Engineer: How does an antibody hold a helical surface where acidic side chains sit among hydrophobic ones, beside a flexible tail? The target is an aldolase from Rhodobacterales, possibly just one domain of it.

Target: MIHDPPLNAPNGAQVYVLRPRDTLRVDPVPIAQMVDALGEIGAEEAICLKLEDLTRHMRRICDFHNACDFEGLATRARSVVDLGDCIGLPLLAKVARDVVISVRNSDDMAVAATVARLTRIADVALFEVGNMQDQGA

Starting antibody Fv: VH: EVKLDETGGGLVQPGRPMKLSCVASGFIQIGYKHNWVRQSPEKGLEWVAQIRSKPNNYETYYSDSVKGRFTISRDDSKSSVYLQMNNLRAEDMGIYYCTSRISRLDYWGQGTLVTVSA VL: DVVMTQTPLSLPVSLGDQASISCRSSQSFVDKKGRTYLHWYLQKPGQSPKLLIYKVSNRVSGVPDRFSGSGSGTDFTLKISRVEAEDLGVYFCSQAFQFPITFGGGTKLEIK

The predicted pose of the binder on its target:
């Protein structure tokens, strides 16, 4: 699936935009349980706090990776696993778990690859969940 | 701690350009939309420009008062948002805030002052 | 453009008083799910605006329950049941449903 459109040559060749949006499969059960327990507004509040947590965890993951603090990296990746399970995003949880496994295996190339993948999946998760919560300007 | 830090303001002569920068710390911004909002005693708070996230193809939006003169951009690898301002006018004077938003999560910087004076 | 008109422009109060601020829009702005993107901000002296209430009536976490928002259609109200010193500043309403995002002219809450 192609996310970014190519640009054409400067001699006026055709420009096209192909914008298939990647989507994450959402497990609706955790969100439905939040709505049942908290009401729609309370669930929106809880979800927004989880979005804020996700962006902070991802910043810390990047910082710990750059500092070669693999214990800190794994700890924050575990927090993202829990977050993905809590809001019904199993691919986010899986990719975060792959980071934890890569750290446990002391495989530096796998750590870099899985952190990069986690970053891309976290971006899609923020877009999908944010879009569910806010359709304004 | 989440912070947005604007820089680049100052004194500029009418007709001249200026570039504002906003650096975010404490969070990754890839999924956020970003705005510039300015404040003056005469007009109060005035939305200037917005840039959407990468999944929205970095779409940009401008107030009519700045279209064709201002360009918003972002560099997610540097956690930065920019506002290039060309052909500045007296009515562009004010404090410029950078904002970052997902749903009701709404972060504002402390602002940078732009003064336009002959 | 959706014009946001606030009244009053200045609201002098004594501490402990109730305060009421009106915001009227030139048109309604409701999404397909019935959500009204009317927000209230407080700007304390020397600070940037800070979101206080979103979508008409929902307090941001940490905002005291003496703040309440209400309204529908084009007519919205922010009430403060007992004004405290930390509530002083300028209040802005905003619509963030359609471009351009627009703000009211502000209401300065100040001591008599």
């Amino acid at each position: 699936m192609i996310h970014d459109p190519p640009l054409n040559a400067p001699n006026g060749a055709q420009v096209y935009v192909l914008r298939p949006r990647d989507t994450l499969r959402v497990d609706p059960v955790p969100i439905a349980q939040m709505v049942d327990a908290l009401g729609e507004i309370g669930a929106e509040e809880a979800i927004c706090l989880k979005l804020e947590d996700l962006t902070r965890h991802m910043r810390r993951i990047c910082d710990f990776h750059n500092a070669c603090d693999f214990e800190g990296l794994a700890t924050r990746a575990r927090s993202v696993v829990d977050l993905g399970d809590c809001i019904g995003l199993p691919l986010l949880a899986k990719v975060a778990r792959d980071v934890v496994i890569s750290v446990r295996n002391s495989d530096d190339m796998a750590v870099a690859a899985t952190v990069a993948r986690l970053t891309r999946i976290a971006d899609v998760a923020l877009f999908e969940v944010g879009n569910m919560q806010d359709q304004g300007a | 701690e989440v912070k947005l830090d604007e820089t680049g303001g100052g004194l500029v002569q009418p007709g001249r350009p200026m570039k504002l920068s906003c650096v975010a710390s404490g969070f990754i911004q890839i999924g956020y939309k970003h705005n510039w909002v300015r404040q003056s005693p005469e007009k109060g708070l005035e939305w200037v420009a917005q840039i959407r996230s990468k999944p929205n193809n970095y779409e940009t939006y401008y107030s009519d008062s700045v279209k064709g003169r201002f360009t918003i951009s972002r560099d997610d690898s540097k956690s930065s948002v920019y506002l290039q301002m060309n052909n500045l006018r007296a009515e562009d004077m004010g404090i410029y805030y950078c904002t970052s938003r997902i749903s009701r999560l709404d972060y504002w910087g402390q602002g940078t002052l732009v003064t336009v004076s002959a | 453009d959706v014009v946001m008109t606030q009244t009053p422009l200045s609201l002098p109060v004594s501490l402990g008083d109730q305060a009421s601020i009106s915001c009227r829009s030139s048109q309604s702005f409701v999404d397909k799910k019935g959500r009204t993107y009317l927000h209230w901000y407080l700007q304390k002296p020397g600070q940037s605006p800070k979101l206080l209430i979103y979508k008409v009536s929902n307090r941001v976490s940490g905002v005291p329950d003496r703040f309440s928002g209400s309204g529908s259609g084009t007519d919205f109200t922010l009430k403060i049941s007992r004004v405290e010193a930390e509530d002083l500043g300028v209040y802005f309403c905003s619509q963030a449903f359609q471009f351009p995002i627009t703000f009211g002219g502000g209401t300065k809450l100040e001591i008599k």

Analyst: It has to cover the hydrophobic groups while giving buried charges a partner. Every structure and outcome here is computed, not measured. Numbering runs sequentially along each chain, not by an antibody scheme.

Engineer: Can I order heavy-chain I28V with Y32F without worrying about losing binding?

Analyst: No, predicted binding drops. In CDR-H1, I28 lies against target T55 and M58, with a backbone hydrogen bond to T55, and Y32 also bonds to T55. The shorter valine only grazes target D123, and phenylalanine, lacking the hydroxyl, finds no lasting partner. Either swap could be responsible.

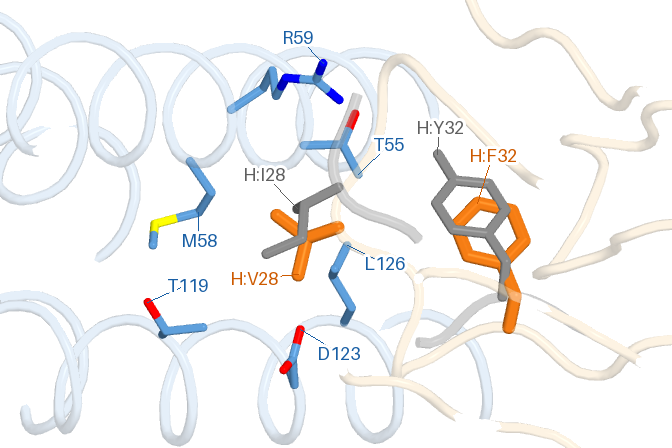
Heavy-chain I28V and Y32F near target T55, M58 and D123, with old side chains gray, new ones orange and target residues blue. Here and below, any dashes link polar atoms that lie close in one sampled model; only those that persist from model to model count as bonds in the text.

Engineer: How does binding shift, if at all, with heavy-chain F27L and light-chain I101F?

Analyst: The prediction shifts sharply downward. In the starting design, F27 rests on target T55 and I101, in CDR-L3, on target A137. One side chain shrinks and the other grows, but the mutant cannot be placed reliably, so its contacts are unknown.

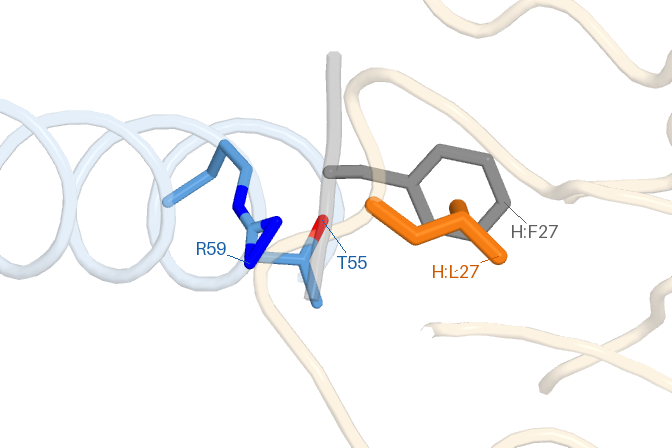
Heavy-chain F27L laid onto the earlier pose, beside target T55 and R59.

Engineer: Is the binder improved by light-chain Y37S and F99W?

Analyst: It appears not; modelled binding is far worse. Y37, in CDR-L1, covers target D134 to G136 and bonds to the Q135 backbone, while F99 meets target A137. Serine may leave this tail unsupported, or tryptophan may crowd it; no dependable pose emerges to settle which.

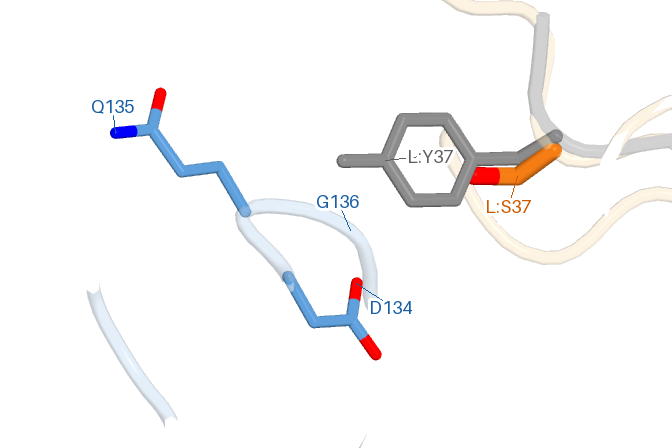
Light-chain Y37S laid onto the earlier pose, beside target D134, Q135 and G136.

Engineer: Can I safely order heavy-chain R104K with L105F?

Analyst: No, expect a large loss. In CDR-H3, R104 forms a salt bridge with target E45, and L105 nestles against target C48, L51 and E52. The swaps preserve charge and hydrophobicity, which suggests shape matters, though the mutant's placement is too uncertain to confirm it.

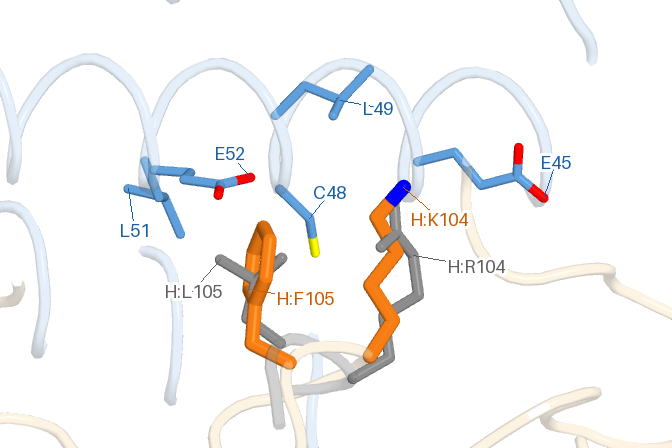
Heavy-chain R104K and L105F with target E45, C48, L49, L51 and E52.

Engineer: Which way does binding move with heavy-chain G26M and N57T?

Analyst: Steeply downward in the prediction, with no trustworthy pose. G26 only brushes target R56 and R59, and N57, in CDR-H2, holds nothing consistently, so the contacts don't explain it. Losing glycine's flexibility might distort CDR-H1.

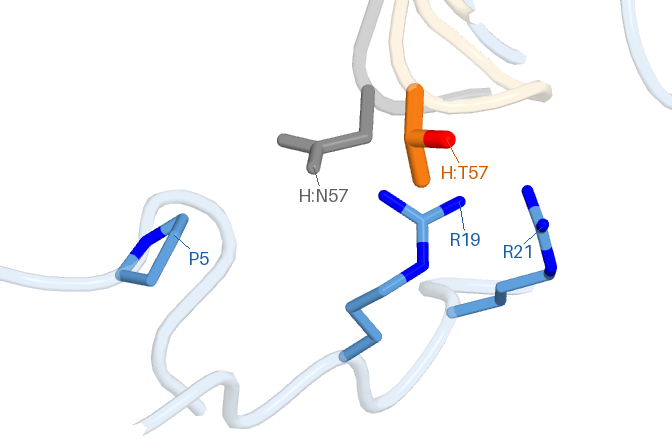
Heavy-chain N57T laid onto the earlier pose, with target P5, R19 and R21.

Engineer: Do heavy-chain I28V and S103F improve it?

Analyst: Apparently not; computed binding falls a long way, and the pose is unresolved. Valine again trims the side chain lying on target T55 and M58, while phenylalanine adds bulk where S103 meets target Q133. Both I28V mutants do poorly, but each carries a second swap.

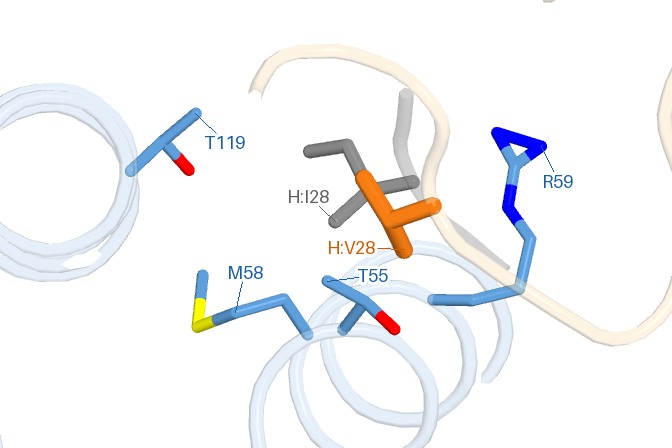
Heavy-chain I28V laid onto the earlier pose, near target T55, M58, R59 and T119.

Engineer: Can I order heavy-chain Y32Q with S103G and keep binding?

Analyst: No, binding is predicted to drop heavily. Glutamine doesn't take over Y32's bond to target T55, and glycine trades S103's contact with target Q133 for a faint one with G130. The antibody shifts: light-chain D31 reaches target Q135, but heavy-chain I28 loses its backbone bond and L105 leaves target C48 and L51.

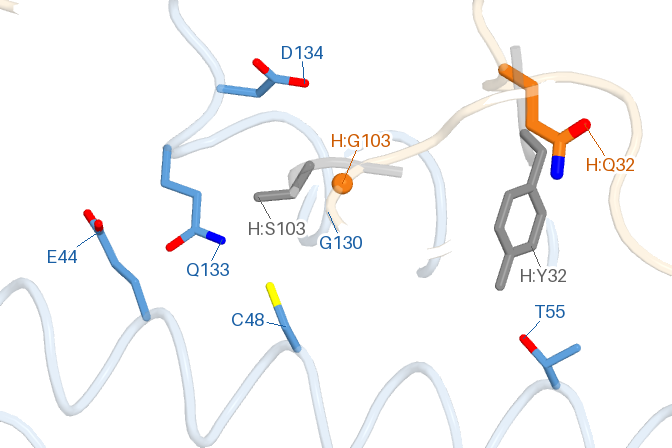
Heavy-chain S103G and Y32Q with target E44, C48, T55, G130, Q133 and D134.

Engineer: What shift, if any, comes with heavy-chain G31L and I102R?

Analyst: An upward one in the prediction, making this the best design so far. G31 offered only a backbone bond to target D123; leucine lies against target E52 and L126. Position 102 leaves L126, and its arginine bonds to the target C48 backbone. The antibody resettles, with heavy-chain I28 moving its backbone bond from target T55 to E52. Leucine plausibly takes over the hydrophobic patch while arginine adds a polar anchor, but their effects aren't separated.

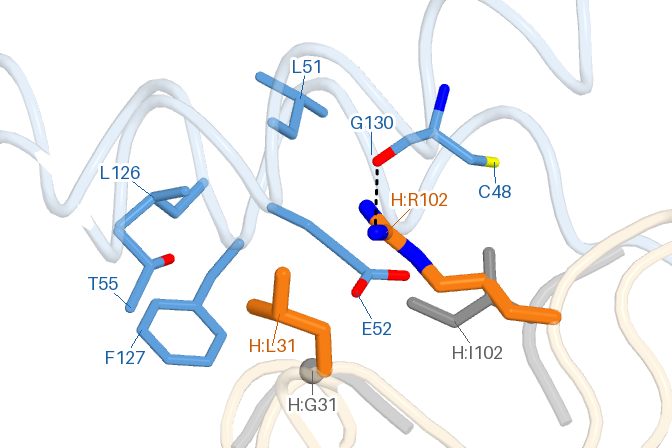
Heavy-chain I102R and G31L, with the old binder laid onto the new pose, near target C48, E52 and L126.

Engineer: With those carried forward, is it improved by heavy-chain N56K plus light-chain R35N and Y37F?

Analyst: It appears so; predicted binding rises, and all three join the best design so far. N56 only skimmed target N131, whereas the longer lysine bonds to it and lies along acidic D134. F37 extends the ring's contact from target G136 to Q135, and position 35 still just grazes Q135. Salt bridges also form from heavy-chain R52 to target D134 and light-chain K55 to target E44, so the gain may be spread widely.

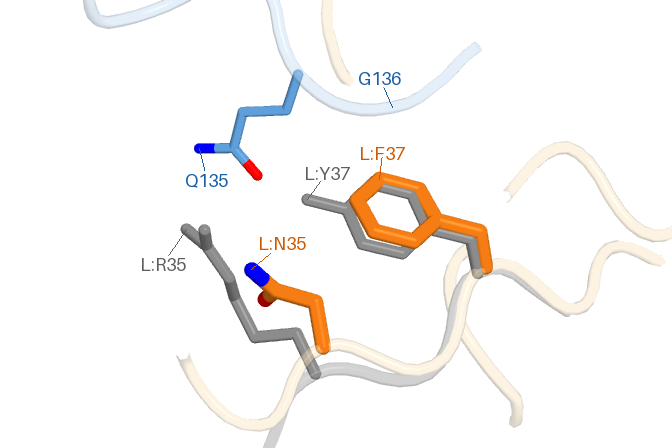
Light-chain Y37F and R35N beside target Q135 and G136.

Engineer: Can I order light-chain Y54M and I101M on top of that without losing binding?

Analyst: No, a large drop is expected. Framework residue Y54 leans on target I41 and hydrogen-bonds to E44; methionine does neither. M101 still touches target A137. The salt bridges from light-chain K55 to target E44 and heavy-chain R104 to target E45 disappear, although heavy-chain R102 gains one with E52. The lost tyrosine seems the likelier cause.

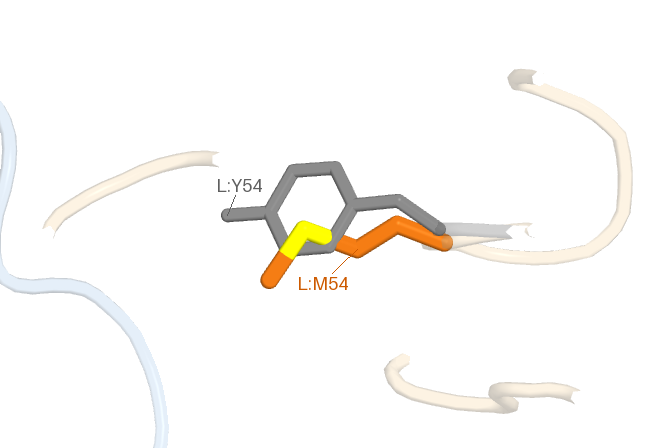
Light-chain Y54M, with the old binder laid onto the new pose and no target residue close enough to draw.

Engineer: How does binding shift with heavy-chain L31N and light-chain Y54H?

Analyst: Far downward, by prediction. Asparagine bonds to target T55 but gives up leucine's contacts with L51, E52 and L126. Histidine, though aromatic, keeps neither of Y54's contacts, and the light-chain K55 bridge to target E44 goes again. Tyrosine may help position that pair.

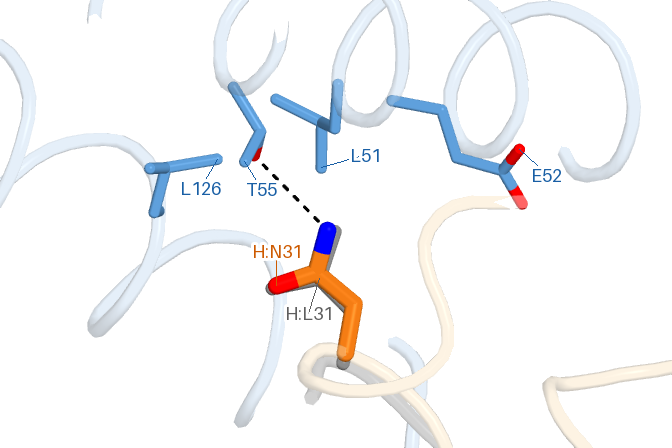
Heavy-chain L31N with target L51, E52, T55 and L126.

Engineer: Is it improved by heavy-chain L31D and Y32M?

Analyst: It appears not; modelled binding is much worse, with no credible pose. Aspartate would put a negative charge where leucine meets two target leucines and acidic E52. Methionine cannot supply the hydroxyl bond that Y32 now makes to E52. Either could plausibly unseat the loop.

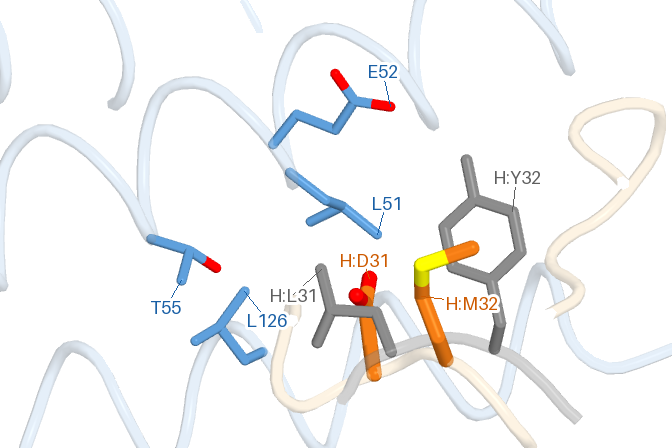
Heavy-chain L31D and Y32M with target L51, E52, T55 and L126.

Engineer: Can I safely order heavy-chain L31G and K56N with light-chain N35R?

Analyst: No, predicted binding falls sharply with these three reversions. Glycine leaves the target's L51 and L126 patch, and N56 only brushes target G130, N131 and D134. R35 gains a hydrogen bond to target Q135, but light-chain Y54 and K55 both let go of target E44. Heavy-chain R102 and light-chain F37 remain, so they seem insufficient by themselves.

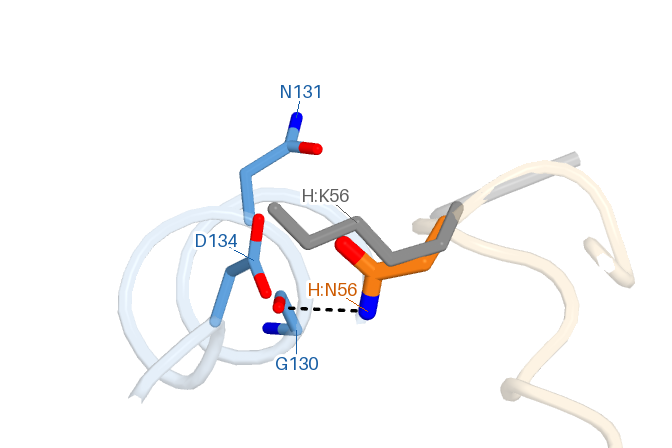
Heavy-chain K56N with target G130, N131 and D134.

Engineer: Where does binding go with heavy-chain Y32F and light-chain K55V?

Analyst: Well down, in the prediction. Without its hydroxyl, position 32 hardly meets target E52. Valine, in CDR-L2, loses lysine's salt bridge to target E44 and its bond to Q135. Heavy-chain I28 and S103 also lose their bonds to E52 and E44. New packing at target C48, L126 and A137 apparently cannot make up for stripping both glutamates of these partners.

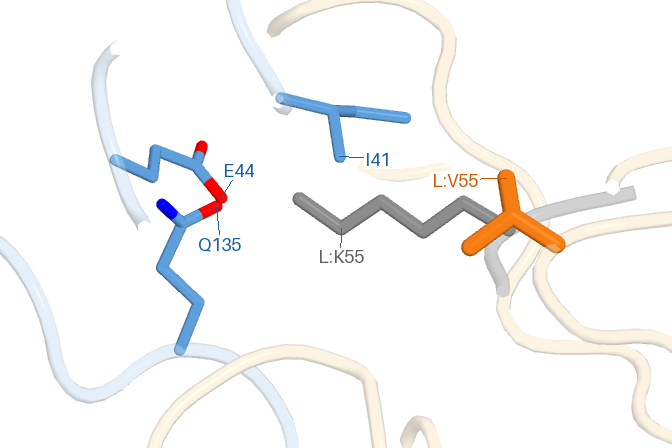
Light-chain K55V with target I41, E44 and Q135.

Engineer: Is it improved by heavy-chain K54N and light-chain K33N?

Analyst: It appears so; computed binding rises, and both swaps stay. Heavy-chain position 54 only skims target F127 before and after, and light-chain position 33 has no lasting contact either way. Heavy-chain P55 gains contact with target G130, but the contacts don't really explain the improvement.

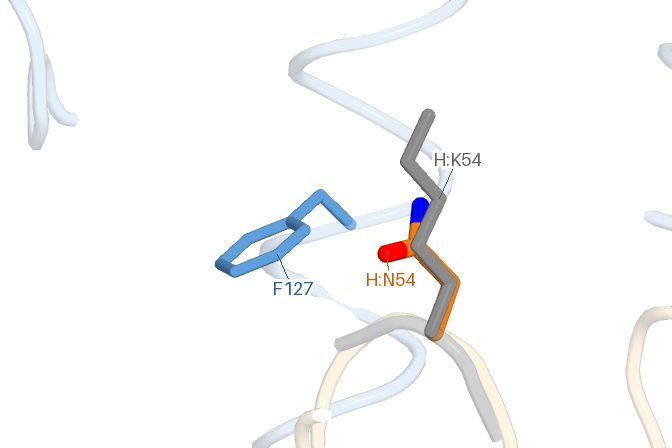
Heavy-chain K54N beside target F127.

Engineer: Which design is best overall?

Analyst: That last mutant, predicted to bind far better than the start, with a confidently modelled interface. It carries heavy-chain G31L, K54N, N56K and I102R, and light-chain K33N, R35N and Y37F.

Final design: VH: EVKLDETGGGLVQPGRPMKLSCVASGFIQILYKHNWVRQSPEKGLEWVAQIRSNPKNYETYYSDSVKGRFTISRDDSKSSVYLQMNNLRAEDMGIYYCTSRRSRLDYWGQGTLVTVSA VL: DVVMTQTPLSLPVSLGDQASISCRSSQSFVDKNGNTFLHWYLQKPGQSPKLLIYKVSNRVSGVPDRFSGSGSGTDFTLKISRVEAEDLGVYFCSQAFQFPITFGGGTKLEIK

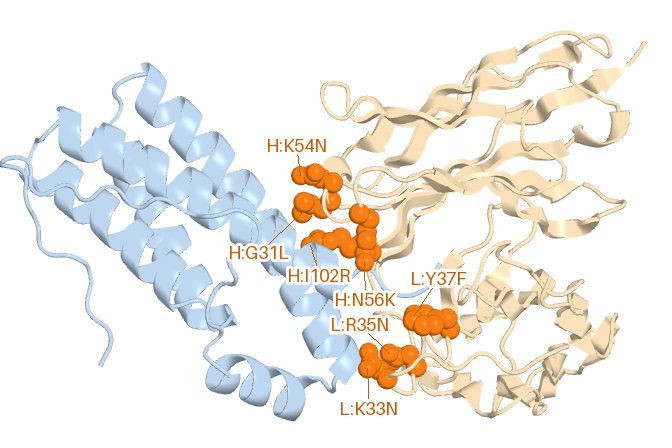
The whole final complex, with the target pale blue, the binder pale orange and side chains that differ from the start as orange spheres.

Engineer: So what does this target want from a binder?

Analyst: The predictions favor a hydrophobic contact surrounded by partners for the target's acids, though no swap is isolated. Heavy-chain L31 covers target L51 and L126, while the heavy-chain Y32 hydroxyl and I28 backbone bond to E52. Heavy-chain R102 reaches the target C48 backbone, and L105 lies against L49.

Target E44 suits light-chain K55 and heavy-chain S103, with light-chain Y54 nearby on target I41. Target E45 pairs with heavy-chain R104, and D134 with heavy-chain K33, R52 and K56. The tail, Q135 to A137, takes backbone hydrogen bonds and nonpolar support from light-chain F37, F99 and I101.

The predictions argue against glycine or small polar residues at heavy-chain 31, replacing heavy-chain Y32 or light-chain Y54, and removing the positive charge beside target E44. Even conservative swaps at the interface deserve caution.